The surface this nanobody covers on 50S ribosomal protein L29, from Bacillaceae, is mostly helical, with a short loop, and mixes hydrophobic side chains with positively charged ones. All structures and outcomes here are computed, not measured.

The target sequence: MKHNLSLMEQNTLSRLRREEQSLQLQLDSLGRRLHFLRRIKQTYSDRHTHDHYQKKMGDVLREMQHLHRKLMMNRSKQEAISGAEPVKEEA

The starting nanobody: QVQLQESGGGLVQPGGSLTLSCAASGYTGGIEEMGWFRQAPGKENEGVAAIDPGSGITTYADSVKGRFTISRDNAKDTVYLRMNSLKPEDTAIYYCASLVQLGNPFDFFDYWGQGTQVTVSS

Folding the sequences together gives this model.
């Protein structure tokens, strides 16, 4: 639970949460794309067709990896803000 | 809102031919891929043939190469599967499916028809 976040920290956290949700939706969408392409079971008889679909699936995988790294960084930033508040001690 | 409707299934003898049609409507985005899938009793759903409407590149499962042909009518948003030299192993429910890119470059949805039965039996 958050304690004593400044107004600036609260605004930043809200932005990060919206970005997290957007990244998750994009990952879900790319997952659907990848699943669809994989369900086409093919032995490619020519090099052009093979290269075409290898490129399509490879591009999707690379973008998913990129977004996943962004998602992990986003979550780390959120944790740093929400978990950083020290408990005040008596002198 | 995207609707896919298959037709052309039926009963045919081994060695016979059928042509399946898939009429599509309601697209609001770009079509990335269209294709045919099938489900035989006791088996997983498998891809049969697909076409990339932008490049025209087609792909086929090994089990149907040389016998099946996917094609697209550019004017009517209709995809066909011409099936020749049919075998009992081709018996399945055949589904038309479309992968659509909505709005932004990462927003994809797959849409599926209800399926049409193809039975190859003497």
């Amino acid at each position: 639970m958050k304690h004593n976040l400044s107004l600036m920290e609260q605004n930043t956290l809200s932005r990060l949460r919206r970005e997290e949700q957007s990244l998750q939706l994009q990952l879900d969408s790319l997952g659907r794309r990848l699943h669809f392409l994989r369900r086409i079971k093919q032995t490619y008889s020519d090099r052009h067709t093979h290269d075409h679909y290898q490129k399509k699936m490879g591009d999707v995988l690379r973008e998913m990896q990129h977004l996943h790294r962004k998602l992990m960084m986003n979550r780390s930033k959120q944790e740093a803000i929400s978990g950083a508040e020290p408990v005040k001690e008596e002198a | 809102q995207v609707q896919l409707q298959e037709s052309g299934g039926g009963l045919v003898q081994p060695g016979g031919s059928l042509t399946l049609s898939c009429a599509a409507s309601g697209y609001t985005g770009g079509i990335e891929e269209m294709g045919w899938f099938r489900q035989a009793p006791g088996k997983e759903n498998e891809g049969v043939a697909a076409i990339d409407p932008g490049s025209g590149i087609t792909t086929y499962a090994d089990s149907v190469k040389g016998r099946f042909t996917i094609s697209r009518d550019n004017a009517k948003d209709t995809v066909y599967l011409r099936m020749n030299s049919l075998k009992p192993e081709d018996t399945a429910i055949y589904y038309c499916a479309s992968l659509v890119q909505l709005g932004n470059p990462f927003d994809f949805f797959d849409y599926w028809g209800q399926g049409t039965q193809v039975t190859v039996s003497s």

Numbering is sequential along each chain. Every mutation is in the binder, and each candidate is built from and compared with the running best.

What happens with methionine in place of Phe108, in CDR3?

Prediction: A loss. Phe108 lies against target Leu30 and Arg33 while its backbone hydrogen-bonds to Ser29 and Arg32. The candidate has no reliable pose, so perhaps a flexible chain cannot brace that backbone as the ring does.

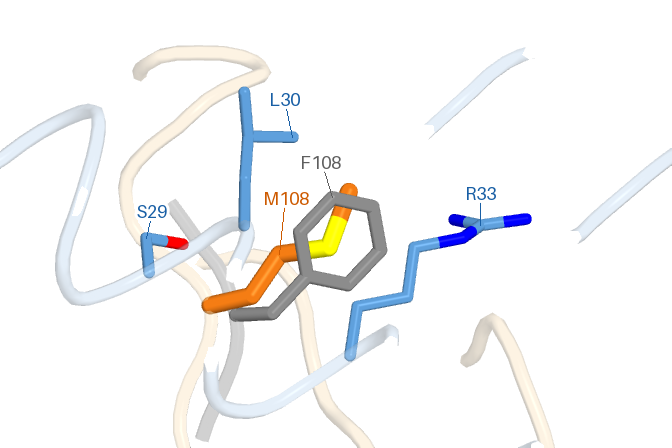
Methionine (orange) in place of Phe108 (gray), with target Ser29, Leu30 and Arg33 (blue). Only one of the repeated predictions is pictured each time, with dashes for its possible hydrogen bonds; the description keeps to bonds found in a majority of the models.

How does aspartate in place of Ala50, in CDR2, fare?

Prediction: It is computed to be unfavorable. Ala50 touches target Ile40, and the mutant cannot be placed confidently. Burying a charge beside that hydrophobic side chain is probably costly.

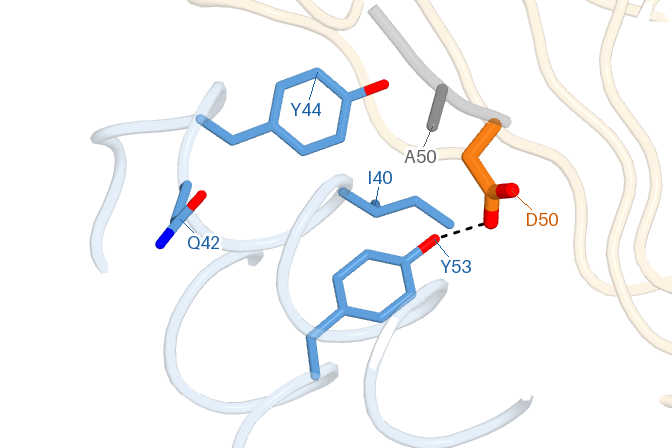
Aspartate in place of Ala50, with target Ile40, Tyr44 and Tyr53.

What about histidine in place of Phe106 and leucine in place of Phe108?

Prediction: The pair is inferior by the score. Both CDR3 rings rest on target Leu30, and Phe106 also reaches Gln26 and Glu63. No dependable complex emerges, and the two effects cannot be separated.

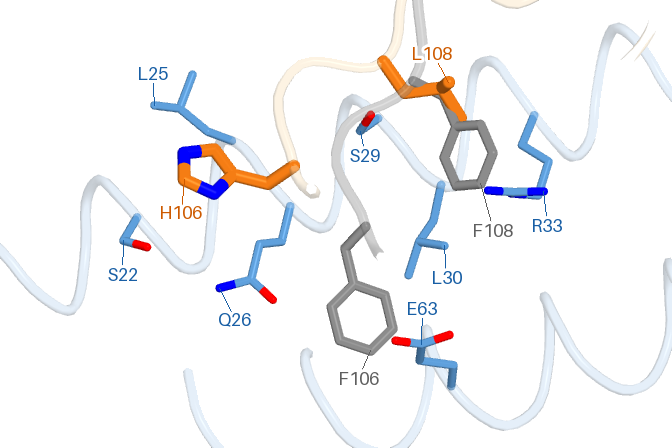
Histidine and leucine in place of Phe106 and Phe108, with target Gln26, Leu30 and Arg33.

Suppose CDR3 takes leucine in place of both Phe106 and Asp107, and serine in place of Asp110?

Prediction: A gain, making this the running best. Leu106 has no lasting contact, but Leu107 packs against target Leu25 and Ser29, where aspartate only grazed Ser29. Ser110 stays on target Phe36, while binder Glu32 loses its salt bridge to Lys56. The new hydrophobic contact may help, though no mutation is isolated.

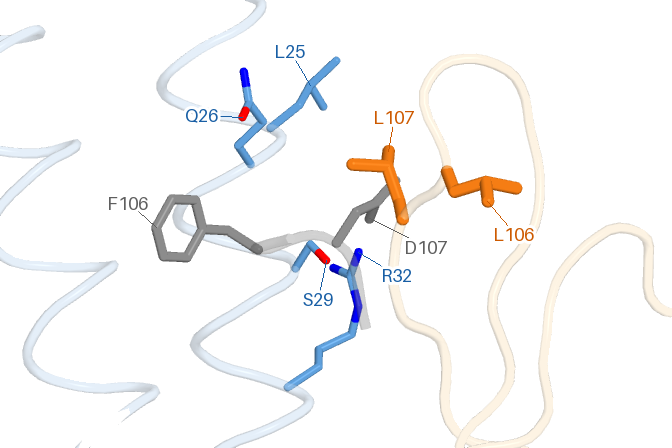
Leucines in place of Phe106 and Asp107, the old binder laid onto the new pose, with target Leu25 and Ser29.

What follows from phenylalanine in place of both Leu99 and Leu107, with tyrosine in place of Phe109?

Prediction: A large loss. In the running best, Leu99 meets target Arg33 and Phe36, Leu107 meets Leu25 and Ser29, and Phe109 meets Arg32. No credible pose remains, possibly because three larger side chains crowd CDR3 against the helix.

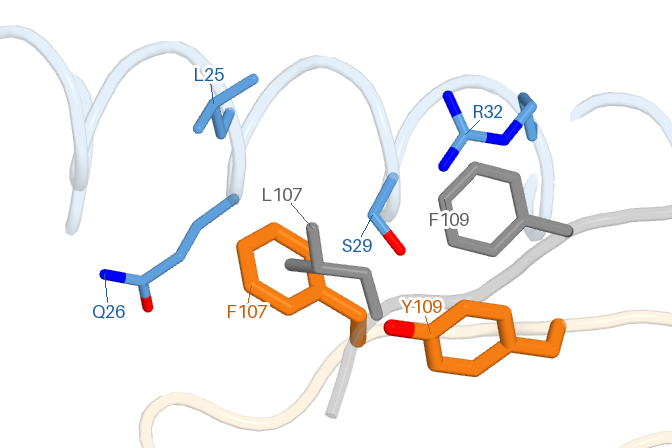
Phenylalanine and tyrosine in place of Leu107 and Phe109, with target Leu25, Ser29 and Arg32.

And glycine in place of Asp52, in CDR2, with asparagine in place of Ser98, in CDR3?

Prediction: This is computed to be highly unfavorable. Asp52 hydrogen-bonds to target His52 and pairs with Lys56, whereas Ser98 only brushes Phe36. Losing the acid seems the likelier cause, but there is no trustworthy pose to confirm it.

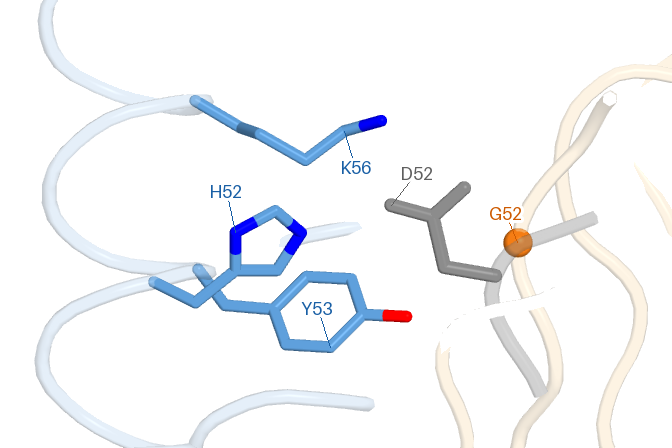
Glycine in place of Asp52, with target His52, Tyr53 and Lys56.

What does isoleucine in place of Leu99 do?

Prediction: It is inferior by the score. Isoleucine still touches target Arg33 and Phe36, so the local contacts do not explain this. Elsewhere, gains include a salt bridge from binder Glu33 to target Arg33, but binder Thr59, Asp62 and Lys65 release the target loop at Tyr44, Ser45 and Asp46.

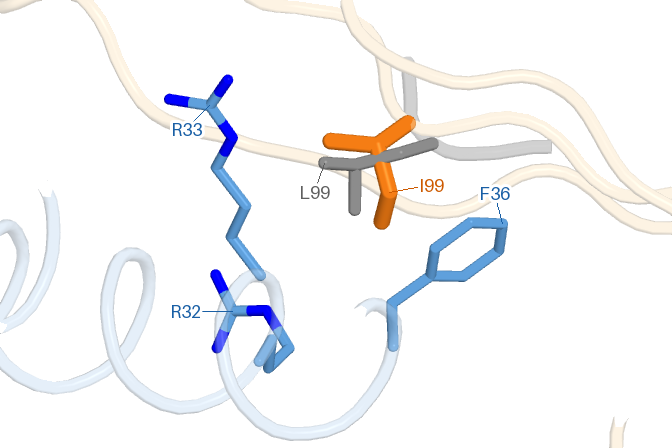
Isoleucine in place of Leu99, with target Arg32, Arg33 and Phe36.

How about aspartate in place of Glu32, phenylalanine in place of Leu107 and glycine in place of Phe109?

Prediction: The set is predicted to be very damaging, and its placement is uncertain. The shorter acid in CDR1 may struggle to reach target Arg33, glycine removes the ring lying on Arg32, and phenylalanine adds bulk near Leu25. Any of these could contribute.

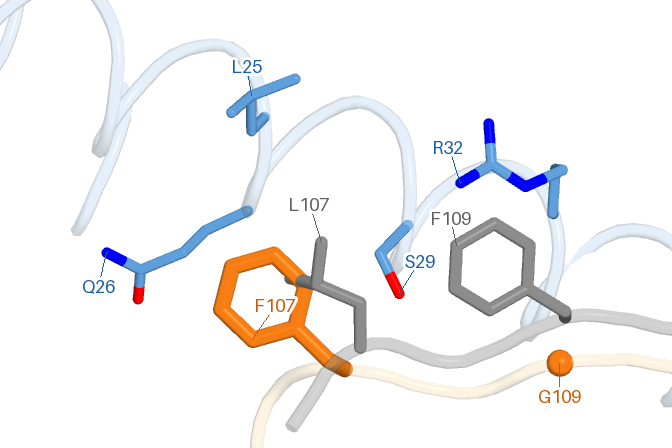
Phenylalanine and glycine in place of Leu107 and Phe109, with target Leu25 and Arg32.

What if aspartate returns in place of both Leu107 and Ser110, with tyrosine in place of Phe109?

Prediction: A steep loss, with no settled pose. Charges now replace side chains that touched target Leu25 and Phe36, plausibly a poor match. The starting design accommodates both aspartates, however, so the tyrosine or the absence of Phe106 may matter too.

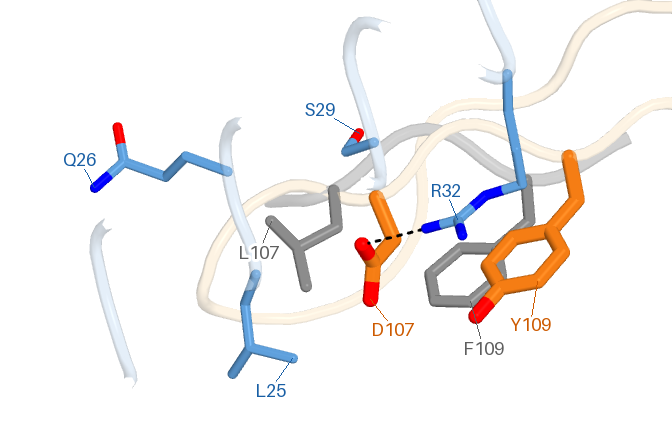
Aspartate and tyrosine in place of Leu107 and Phe109, with target Leu25, Ser29 and Arg32.

Where do aspartate in place of Glu32, lysine in place of Leu99 and tyrosine in place of Phe108 lead?

Prediction: The candidate is far inferior by the score. All three original residues contact target Arg33, and no convincing complex is found without them. Repulsion between lysine and that arginine is one possible reason.

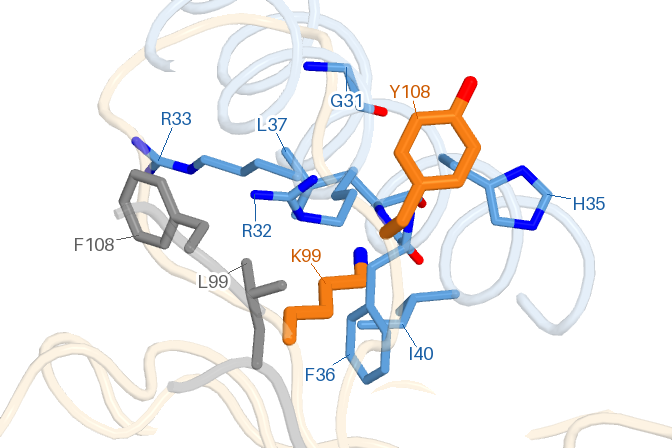
Tyrosine and lysine in place of Phe108 and Leu99, laid onto the earlier pose, with target Arg32, Arg33 and Phe36.

What comes of proline in place of Glu33, tyrosine in place of Leu107 and glycine in place of Phe109?

Prediction: Together they are computed to be strongly unfavorable. Binder Glu33 lies against target Phe36, Leu37 and Ile40, hydrogen-bonds to Tyr53 and pairs with Lys56. Proline may distort CDR1 while the other mutations disturb CDR3 packing, but the pose is too uncertain to tell.

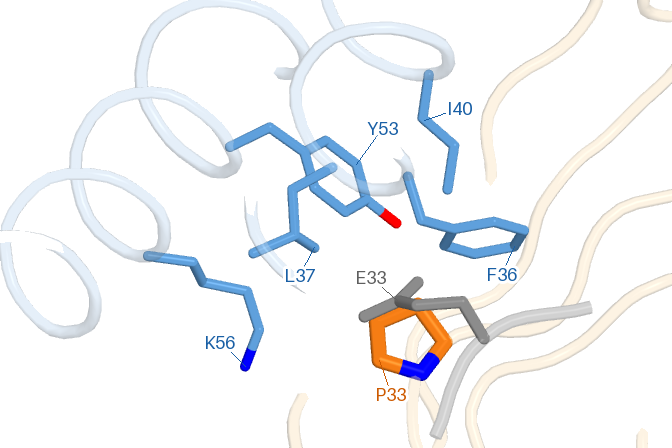
Proline in place of Glu33, with target Phe36, Tyr53 and Lys56.

How does the binder take alanine in place of Glu32, valine in place of Pro53 and isoleucine in place of Phe108?

Prediction: A large loss, without a reliable structure. Alanine cannot keep the salt bridge to target Arg33, and isoleucine removes the ring against that same arginine. Pro53 has no consistent target contact, though it might shape CDR2.

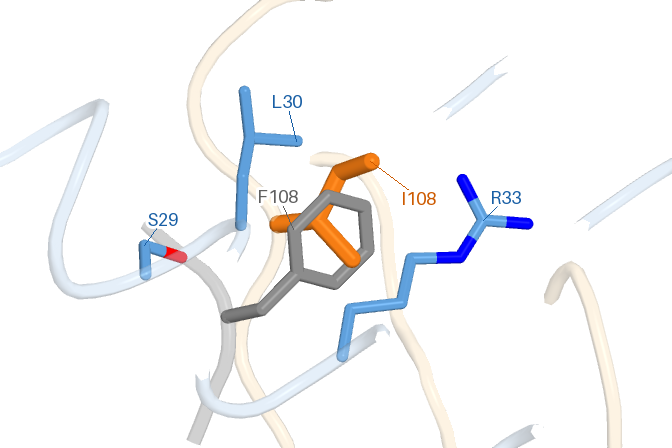
Isoleucine in place of Phe108, with target Ser29, Leu30 and Arg33.

What about valine in place of Glu33?

Prediction: It is predicted to be advantageous and joins the running best. Valine gives up the polar bonds to target Tyr53 and Lys56 and nestles against Phe36, Ile40 and Tyr53. Binder Glu32 regains Lys56, while binder Phe37 and Leu99 pick up target Ile40 and Leu37, respectively. A compact nonpolar group seems to suit this largely hydrophobic patch.

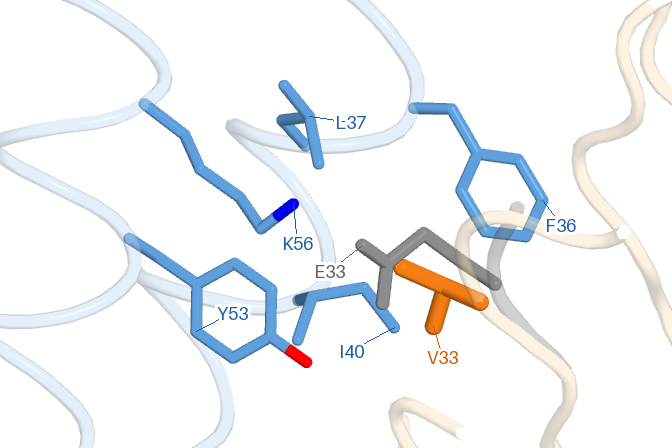
Valine in place of Glu33, with target Phe36, Ile40 and Tyr53.

What results from valine in place of Thr59, in CDR2, and isoleucine in place of Leu99?

Prediction: This is predicted to be very damaging. Val59 keeps target Tyr44 and Thr49, and Ile99 keeps Arg33, Phe36 and Leu37, but binder Phe108 loses its backbone hydrogen bond to target Arg32. Branching near the backbone at 99 may shift CDR3, though the contacts hardly explain so large a drop.

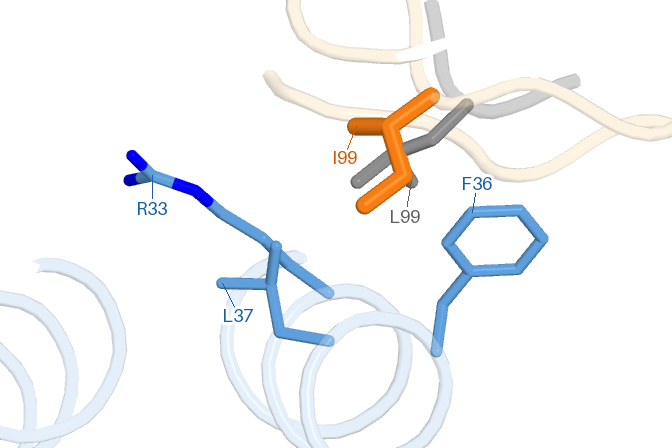
Isoleucine in place of Leu99, with target Arg33, Phe36 and Leu37.

Suppose CDR2 has valine in place of Ile57 and serine in place of Thr59?

Prediction: The pair is superior by the score and is carried forward. Val57 still touches target His48 and His52, and Ser59 keeps Tyr44 and Thr49 while adding a hydrogen bond to Thr49. Binder Ser55 gains one to target His52, although binder Phe37 and Ala97 lose Ile40 and Phe36, respectively. The smaller side chains may together let CDR2 settle closer.

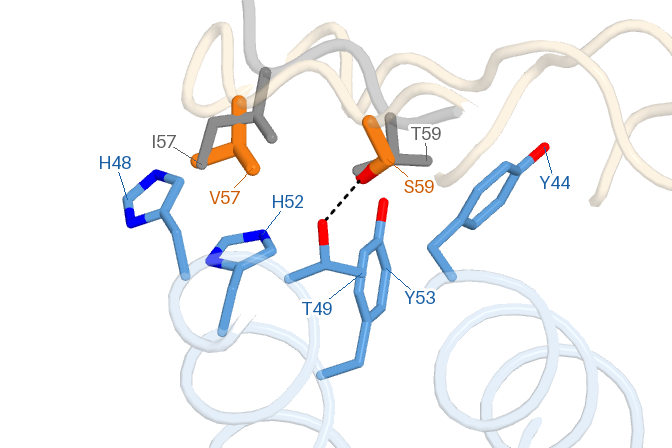
Serine and valine in place of Thr59 and Ile57, with target Tyr44, His48, Thr49 and His52.

How does valine in place of Leu99 fare?

Prediction: A large loss. Valine retains target Phe36 but not Arg33 or Leu37, suggesting it is too short. Binder Glu32 gains packing on target Arg33, but binder Val33, Val48 and Phe109 lose their contacts with Ile40, Tyr44 and Arg32, respectively.

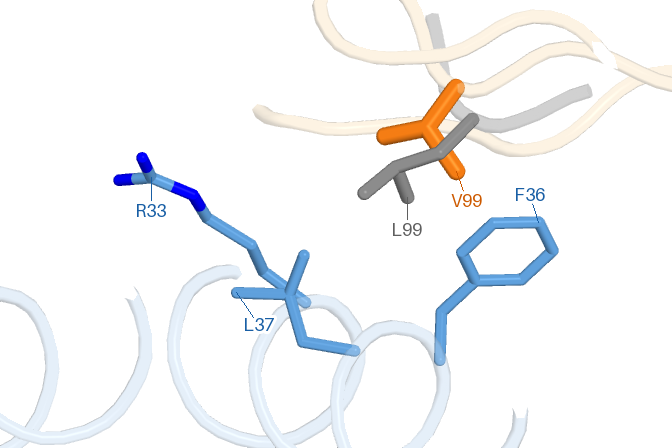
Valine in place of Leu99, with target Arg33, Phe36 and Leu37.

The overall best carries Val33, Val57, Ser59, Leu106, Leu107 and Ser110. It is far superior to the start by the score, and its interface is predicted with confidence.

Its sequence: QVQLQESGGGLVQPGGSLTLSCAASGYTGGIEVMGWFRQAPGKENEGVAAIDPGSGVTSYADSVKGRFTISRDNAKDTVYLRMNSLKPEDTAIYYCASLVQLGNPLLFFSYWGQGTQVTVSS

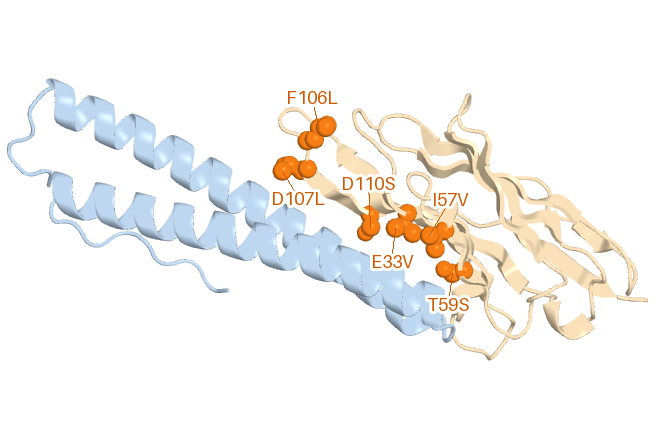
The whole final complex, with the target pale blue, the binder pale orange and the mutated side chains as orange spheres.

Against this target, the predictions favor a nonpolar center: compact valine at binder position 33 and leucine at 99, together covering target Phe36, Leu37, Ile40 and Tyr53. Beside it, binder acids Glu32 and Asp52 meet target Arg33 and Lys56. In CDR2, small side chains are favored, with alanine at 50 and the pairing of Val57 with a hydrogen-bonding Ser59. In CDR3, Leu107 and the rings of Phe108 and Phe109 line the helix around target Ser29, Arg32 and Arg33, though only Phe108 is tested alone.

The predictions argue against aspartate at 50, isoleucine or valine at 99, and methionine at 108. Less certainly, because the mutations come in groups, they also discourage shortening or removing the acids at 32 and 52, putting proline at 33 or an aromatic ring at 107, and replacing Phe109.